Engineer: A phenylalanine on a target loop, ringed by binder side chains, marks this site. The target is a GCN5-like N-acetyltransferase from Paenibacillus, and the binder is a 67-residue minibinder.

Target sequence: MSGNNMIVIETARLNIRKYTDEDTAALSAILSDPLTMAFWPAPFTSRQTEEWIERNIQSYLTQGFGRWAVELKETGRLIGDAGIIKLELNGRVENDLGYIIHSDYWRQGYAYEAAKSILNYAIQELGLDRICINMPADHVASEGVAIKLGLKKETEYRNRRNRDKLTCLYSSF

Starting binder: MDDFFGGRPFKSAEAFIDYLDEKAKELGLSFKEILENFDKIIPLDLFTEQQIENAKAIIRKLAKQEQ

Backbone model:
């Protein structure tokens, strides 16, 4: 399979590309890691990783975006998952920007590099008028990537997906 | 979709690491010292019990990198 047709975004160090069903083993190594997935309800099982890939492949076909494989250009190694998922946030369906980088690759700027490139792609190529990131409101310093991206705090709301905790919504307006 | 995104105190582990970096600066503490004082520094009501153990594991990883 040609990797060139699957590349959505190229950055200085990353290829951000569409998943195929051949990615299950490599992605499962990332999404099953308890440290990487520390704040998800649980690390993914292999079956959940398969479902995640299938959901995103369908999303590419129906919406033109989804979550994508994050690969290092230098090695070809899959190091993460990043992209855009439609989610209901505060009673509205939003384009939620999300990212997961394997714990071995933390603190090297990969999350920001991926998120920045995806934000630019979403606005400039996909024509999306609004991109959101949300986070709990009671930690003022947790916005690192959102602030670096130039997003603005839009509102606070009670987040049913997170035990009704007060949550800040950052957006690209 | 909801099954994949339920119940998270932080959007990602990287978001928690950003929070820890800011706390370390604010308090003038190392990550080892944050871990030693975890219950006093980290707002426990954000986390389930499993997430507390996961958070401590992240802090231990960061503390090893300081040495």
């Amino acid at each position: 399979m040609s990797g060139n047709n699957m590349i959505v975004i190229e950055t200085a160090r990353l290829n951000i590309r569409k998943y195929t069903d051949e990615d299950t083993a490599a992605l499962s190594a990332i999404l099953s890691d308890p440290l990487t997935m520390a704040f998800w309800p649980a690390p993914f099982t292999s079956r959940q990783t398969e479902e995640w890939i299938e959901r995103n492949i369908q999303s590419y076909l129906t919406q033109g975006f989804g979550r994508w494989a994050v690969e290092l250009k230098e090695t070809g190694r899959l190091i993460g998952d990043a992209g855009i998922i439609k989610l209901e946030l505060n009673g509205r369906v939003e384009n939620d920007l999300g990212y997961i980088i394997h714990s071995d690759y933390w603190r090297q700027g990969y999350a920001y590099e991926a998120a920045k490139s995806i934000l630019n792609y979403a606005i400039q190529e996909l024509g999306l008028d609004r991109i959101c990131i949300n986070m709990p409101a009671d930690h003022v310093a947790s916005e690192g990537v959102a602030i670096k991206l130039g997003l603005k705090k839009e509102t606070e709301y009670r987040n049913r997906r997170n035990r009704d905790k007060l949550t800040c919504l950052y957006s690209s307006f | 979709m909801d099954d994949f995104f339920g119940g998270r105190p932080f959007k990602s582990a990287e978001a928690f690491i950003d929070y820890l970096d800011e706390k370390a600066k604010e308090l003038g503490l190392s990550f080892k010292e944050i871990l030693e004082n975890f219950d006093k520094i980290i707002p426990l009501d954000l986390f389930t019990e499993q997430q507390i153990e996961n958070a401590k594991a992240i802090i231990r990883k960061l503390a090893k990198q300081e040495q």

Analyst: That phenylalanine is target F39. Every structure and outcome here is a model's prediction, untested by experiment. Each trial alters the parent sequence, meaning the best binder so far.

Engineer: The first trial combines R8K, A13M and D21Y. Binder R8 lies against target F39 and W40, with a backbone hydrogen bond to N162. Binder A13 touches target W106, and D21 forms a salt bridge with target R107. By your best estimate, does the trio strengthen, weaken or preserve binding?

Analyst: It weakens it greatly, by this estimate. No reliable bound arrangement emerges. Losing the salt bridge may contribute, but no single substitution can be blamed.

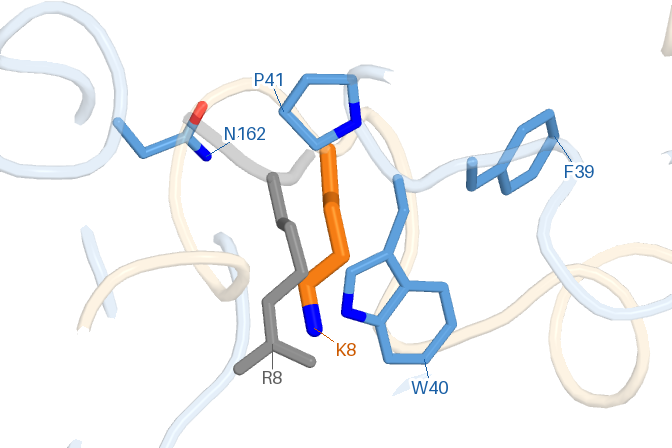
R8K beside target F39, W40 and N162, with the old side chain gray, the new one orange and target residues blue. In every panel, a dashed line is a polar contact in that particular model; a bond that most other predictions lack is treated as absent in the text.

Engineer: Next come R8Q, Y19Q and N54F. R8 has those same partners, Y19 grazes target H139 and A141, and N54 touches target A38 and hydrogen-bonds to its backbone. What consequence do they have for binding?

Analyst: Predicted binding becomes far weaker, and the binder cannot be placed with confidence. Phenylalanine cannot make asparagine's side-chain hydrogen bond, which is one possible cause among several.

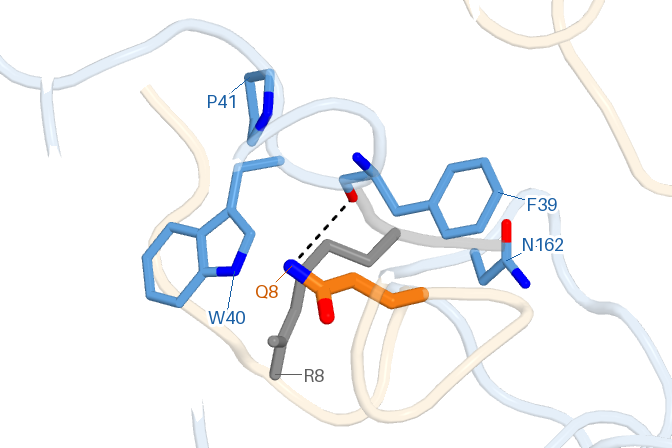
R8Q with target F39, W40 and N162.

Engineer: Binder A55, in helix 3, rests against target F39. Characterise the effect of A55R.

Analyst: Strongly unfavourable: modelled binding suffers, leaving no dependable pose. A long, charged arginine probably cannot fit where a methyl group meets the ring.

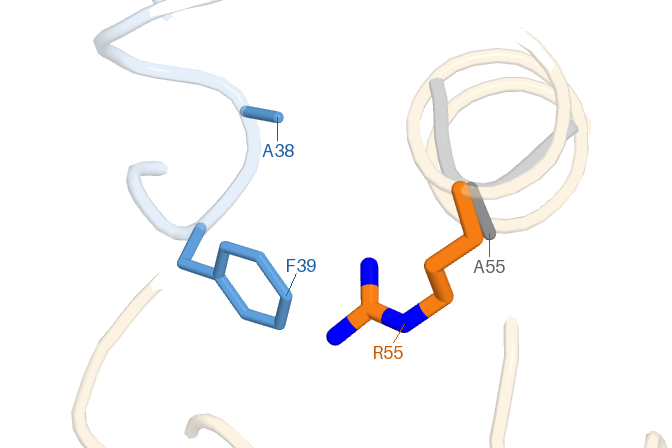
A55R with target A38 and F39.

Engineer: Binder loop residue S12 touches target Y99. Would the S12D variant outcompete the parent sequence?

Analyst: Plausibly not; they look evenly matched in the prediction. Aspartate still touches Y99, and losses elsewhere, including binder E14's hydrogen bond to target I101, carry no evident cost.

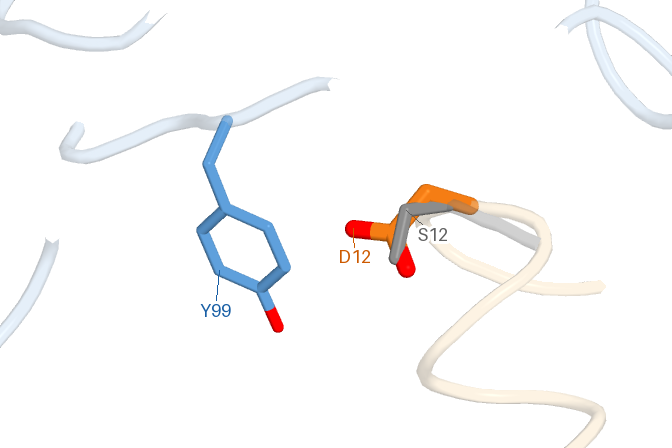
S12D with target Y99.

Engineer: Consider E14M, I17L and L46Y. In helix 1, E14 contacts target Y99, I101, W106 and A111, while I17 meets target W106 and R107. Loop residue L46 touches target P136 and has a backbone hydrogen bond to R163. Is this a gain-of-affinity combination?

Analyst: No, predicted affinity is about unchanged. M14 keeps the packing without the I101 hydrogen bond, L17 retains only W106, and Y46 lies along target R163 and K165. Binder K11 and D45 lose salt bridges while new hydrogen bonds appear, so gains and losses may cancel.

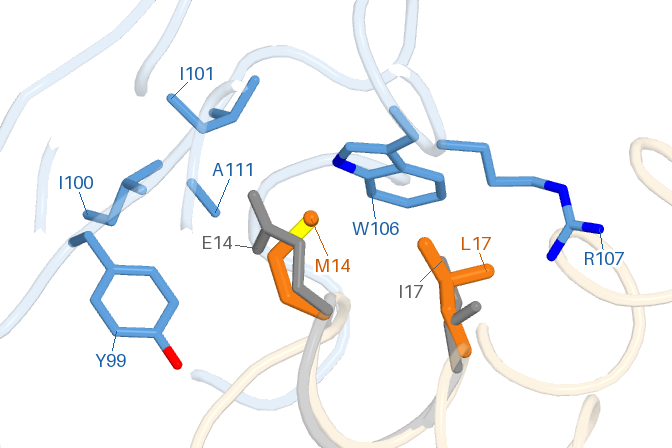
E14M and I17L with target Y99, I101, W106, R107 and A111.

Engineer: Back at binder S12, beside target Y99, do you estimate that S12V strengthens, weakens or preserves binding?

Analyst: Preserves it, by this estimate. Valine touches Y99 just as serine and aspartate do, suggesting a tolerance for smallish side chains of varied chemistry.

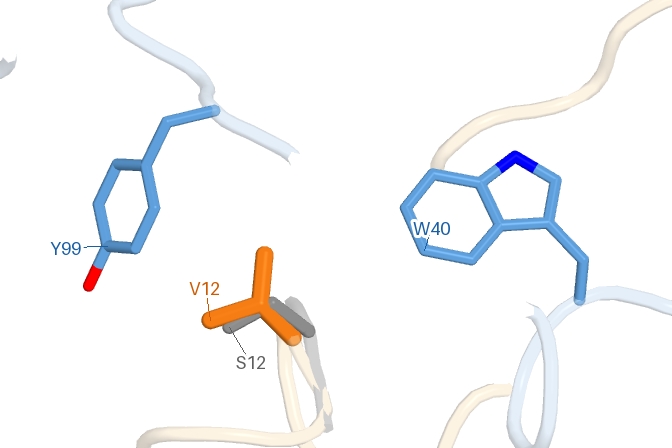
S12V with target W40 and Y99.

Engineer: Now take F16V, Y19F and I58V. F16, in helix 1, meets target F39, Y19 skims target H139 and A141, and I58, in helix 3, sits among target L35, F39 and W106. What is the consequence for binding?

Analyst: It is predicted to become much weaker, with no trustworthy pose. Shrinking two side chains around F39 plausibly leaves a cavity, though their effects are not separated.

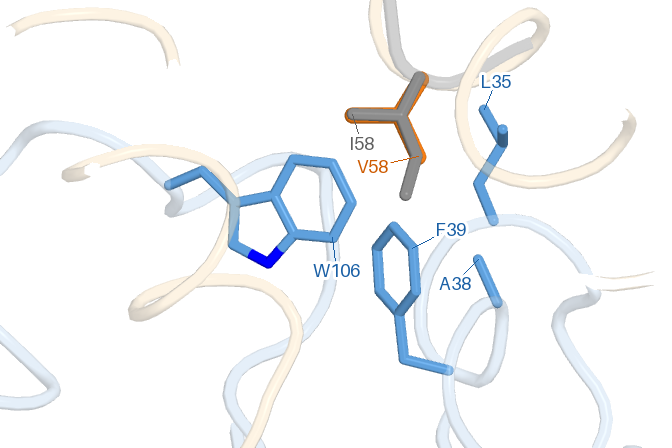
I58V with target L35, F39 and W106.

Engineer: Characterise the effect of R8W, which replaces the loop arginine lying against target F39 and W40.

Analyst: Neutral: computed binding is essentially unaltered, so the starting binder remains the parent sequence. Tryptophan moves to target M135, P136, K165 and T167 and hydrogen-bonds to N162. The new surface may compensate for the one it leaves.

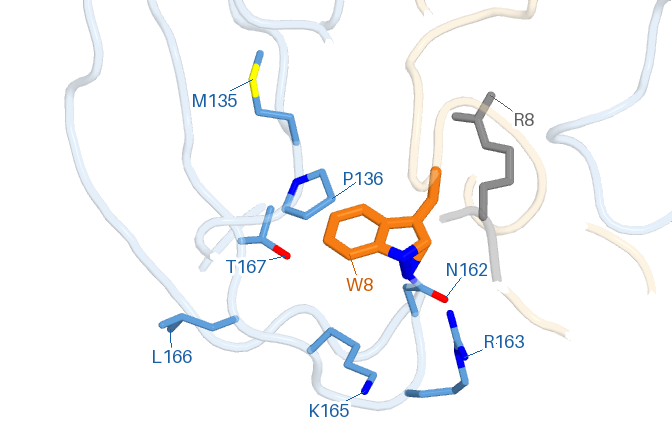
R8W with target M135, P136, N162, K165 and T167.

Engineer: Binder K40, in helix 2, makes no lasting contact with the target. Would K40E outcompete the parent sequence?

Analyst: Yes, the prediction suggests it would, and K40E is carried forward. Glutamate makes no lasting contact either. Elsewhere, binder E22 gains a hydrogen bond to the backbone of target S142, and binder L46 reaches target H139. The charge reversal may act indirectly; contacts at position 40 don't explain it.

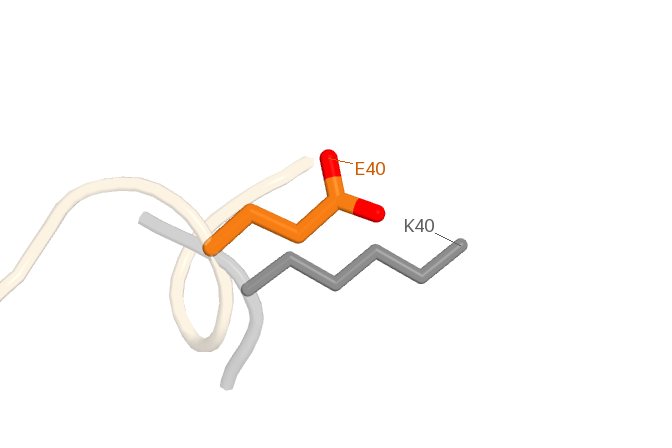
K40E, with no target residue near enough to draw.

Engineer: Binder Y19, in helix 1, now rests on target H139. Is Y19W a gain-of-affinity substitution?

Analyst: No, it reduces predicted affinity. Tryptophan leaves H139 and only brushes target S142, while binder E22 loses its new hydrogen bond. The larger ring probably fits this edge poorly.

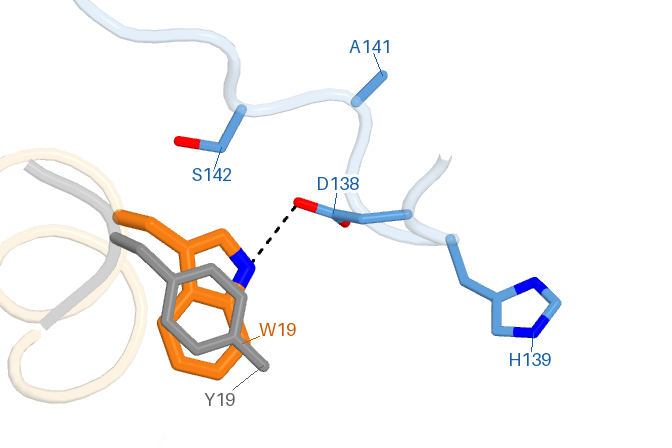
Y19W with target D138, H139, A141 and S142.

Engineer: Another trial joins F4L, Y19F and L46F. Loop residue F4 contacts target F44, Q48 and W52, Y19 meets target H139, and L46 touches target P136, H139 and K165, with its backbone bond to R163. What is your estimate: stronger, weaker or preserved binding?

Analyst: Stronger, by this estimate, and all three enter the parent sequence. L4 nestles among target W40, F44 and W52, F19 only skims the H139 loop, and F46 lies against target R163 and K165. Better nonpolar packing may be responsible, but this trial cannot apportion credit.

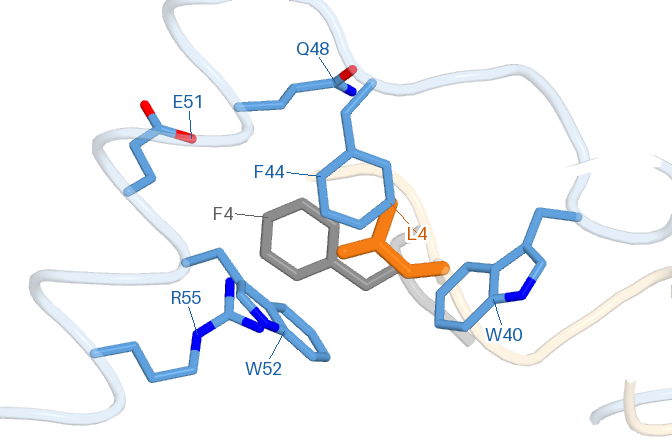
F4L with target W40, F44, Q48 and W52.

Engineer: F46L takes that ring away from target R163 and K165 and restores leucine. What consequence does it have?

Analyst: Modelled binding becomes weaker. Leucine touches target P136 and K165 and has a backbone bond to R163, but no longer packs against it. This isolates a contribution from binder F46, perhaps because a flat ring suits the long arginine and lysine side chains.

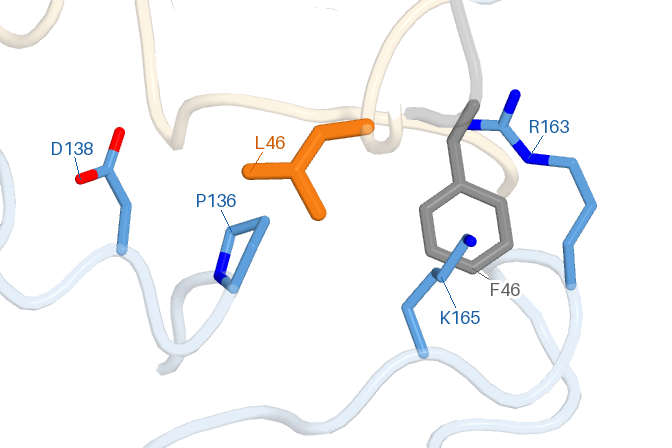
F46L with target P136, R163 and K165.

Engineer: Binder A15, in helix 1, has no consistent target partner. Characterise the effect of A15D.

Analyst: Favourable: predicted binding improves, and A15D joins the parent sequence. Aspartate hydrogen-bonds to target Y99 and touches both Y99 and M135. Its carboxylate likely gives the tyrosine hydroxyl an acceptor that alanine cannot offer.

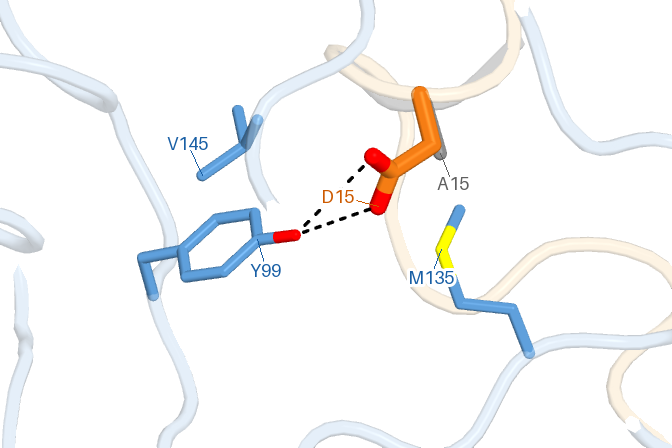
A15D with target Y99, M135 and V145.

Engineer: Binder A57, in helix 3, scarcely reaches target L35. Would A57V outcompete the parent sequence?

Analyst: Plausibly not; they are modelled as evenly matched, so alanine stays. Valine makes fuller contact with L35, but apparently adds too little to matter.

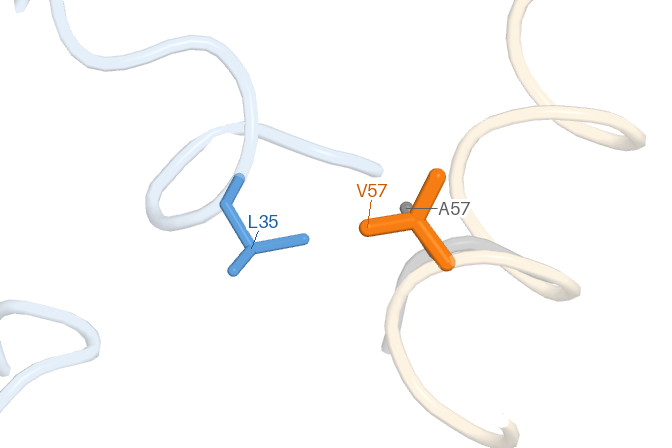
A57V with target L35.

Engineer: Binder loop residue F10 contacts target F39 and H139. Is F10S a gain-of-affinity substitution?

Analyst: No, expected affinity falls. The serine's backbone hydrogen-bonds to that of F39, but the binder shifts, and its L4 and F5 lose contacts with the target's aromatic patch. The F10 ring probably helps hold the loop in register.

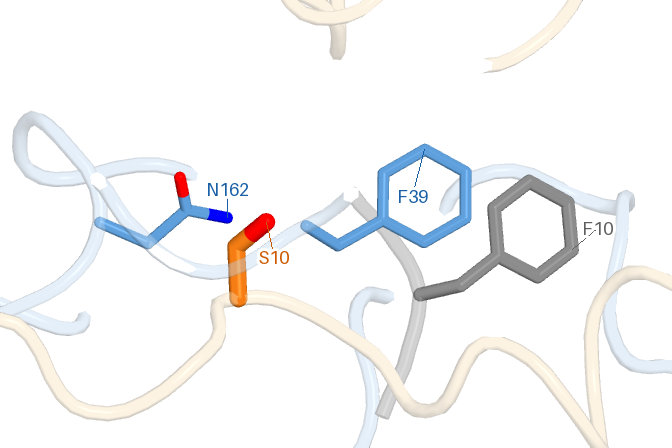
F10S with target F39 and N162, the old binder laid onto the new pose.

Engineer: Neighbouring K11 forms a salt bridge with target D96, hydrogen-bonds to the backbone of L97, and touches Y99 and I133. Would you estimate that K11S strengthens, weakens or preserves binding?

Analyst: Weakens, by this estimate. Serine makes only glancing contacts around target Y99 and I133. It seems to lack both the reach and the charge for lysine's polar partners.

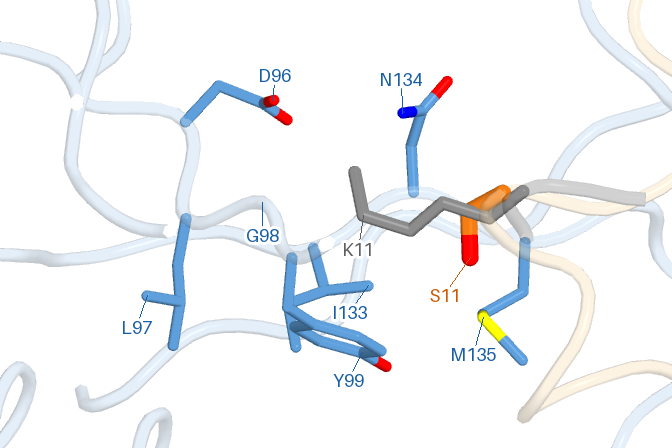
K11S with target D96, L97, Y99 and I133.

Engineer: Binder F16 presses against target F39. What consequence does F16I alone have for binding?

Analyst: Computed binding becomes far weaker. Isoleucine still touches F39, but binder G7 and R8 lose backbone bonds to target N162, and binder D3 loses its salt bridge with target R161. A branched side chain may fill the ring's space badly and unsettle the loop, consistent with the trial containing F16V.

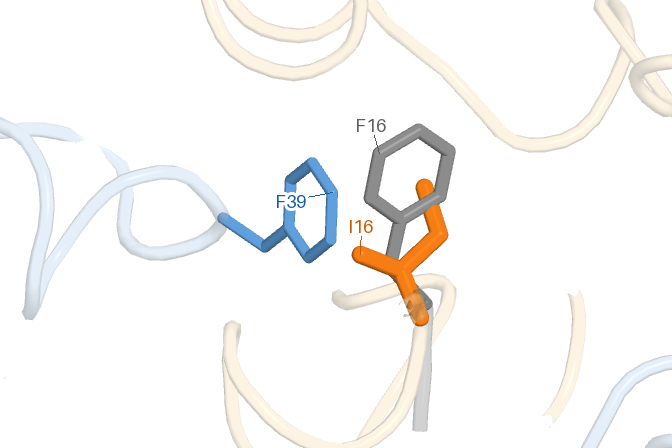
F16I with target F39.

Engineer: Binder F46 lies along target R163 and K165, now with a backbone bond to R163. Characterise the effect of F46Q.

Analyst: Unfavourable: predicted binding suffers. Glutamine keeps the backbone bond, touches target P136 and K165 and adds a hydrogen bond to N162. Like leucine, however, it gives up the packing against R163, which may be worth more.

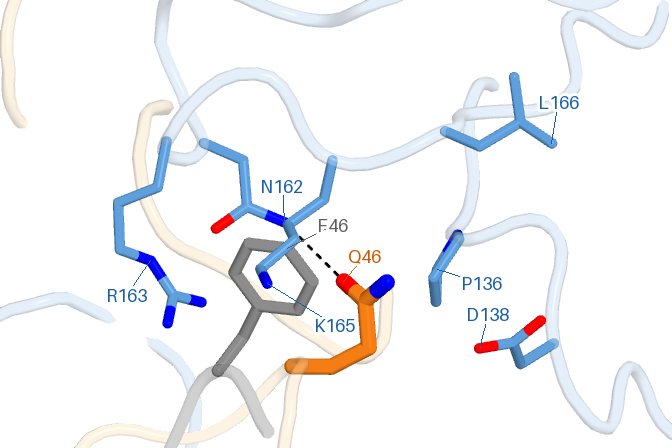
F46Q with target P136, N162, R163 and K165.

Engineer: Which design comes out best overall?

Analyst: The one carrying F4L, A15D, Y19F, K40E and L46F. It is predicted to bind far better than the starting binder, with a confidently modelled interface.

Final binder: MDDLFGGRPFKSAEDFIDFLDEKAKELGLSFKEILENFDEIIPLDFFTEQQIENAKAIIRKLAKQEQ

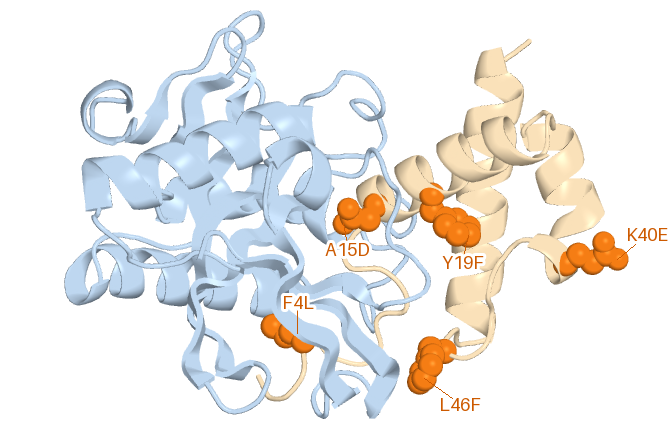
The whole final complex, with the target pale blue, the binder pale orange and side chains that differ from the start as orange spheres.

Engineer: What does this target want from a binder?

Analyst: The predictions favour a close nonpolar fit around target F39, with aromatic rings at binder positions 10 and 16 and a small residue at 55. Binder I58 belongs to that cluster too, although no trial isolates it. Near target D96 and Y99, they favour matched polar groups: a long, positive lysine at 11 and an aspartate acceptor at 15. Against target R163 and K165, phenylalanine at 46 is preferred to leucine or glutamine, while tyrosine appears only in a neutral combination. Glutamate is favoured over lysine at 40 for unclear reasons, and positions 12 and 57 tolerate modest changes.

They disfavour trimming the rings beside F39, crowding position 55 with arginine, shortening lysine 11 to serine, or enlarging position 19 to tryptophan. An added hydrogen bond is not expected to help when good packing is lost with it.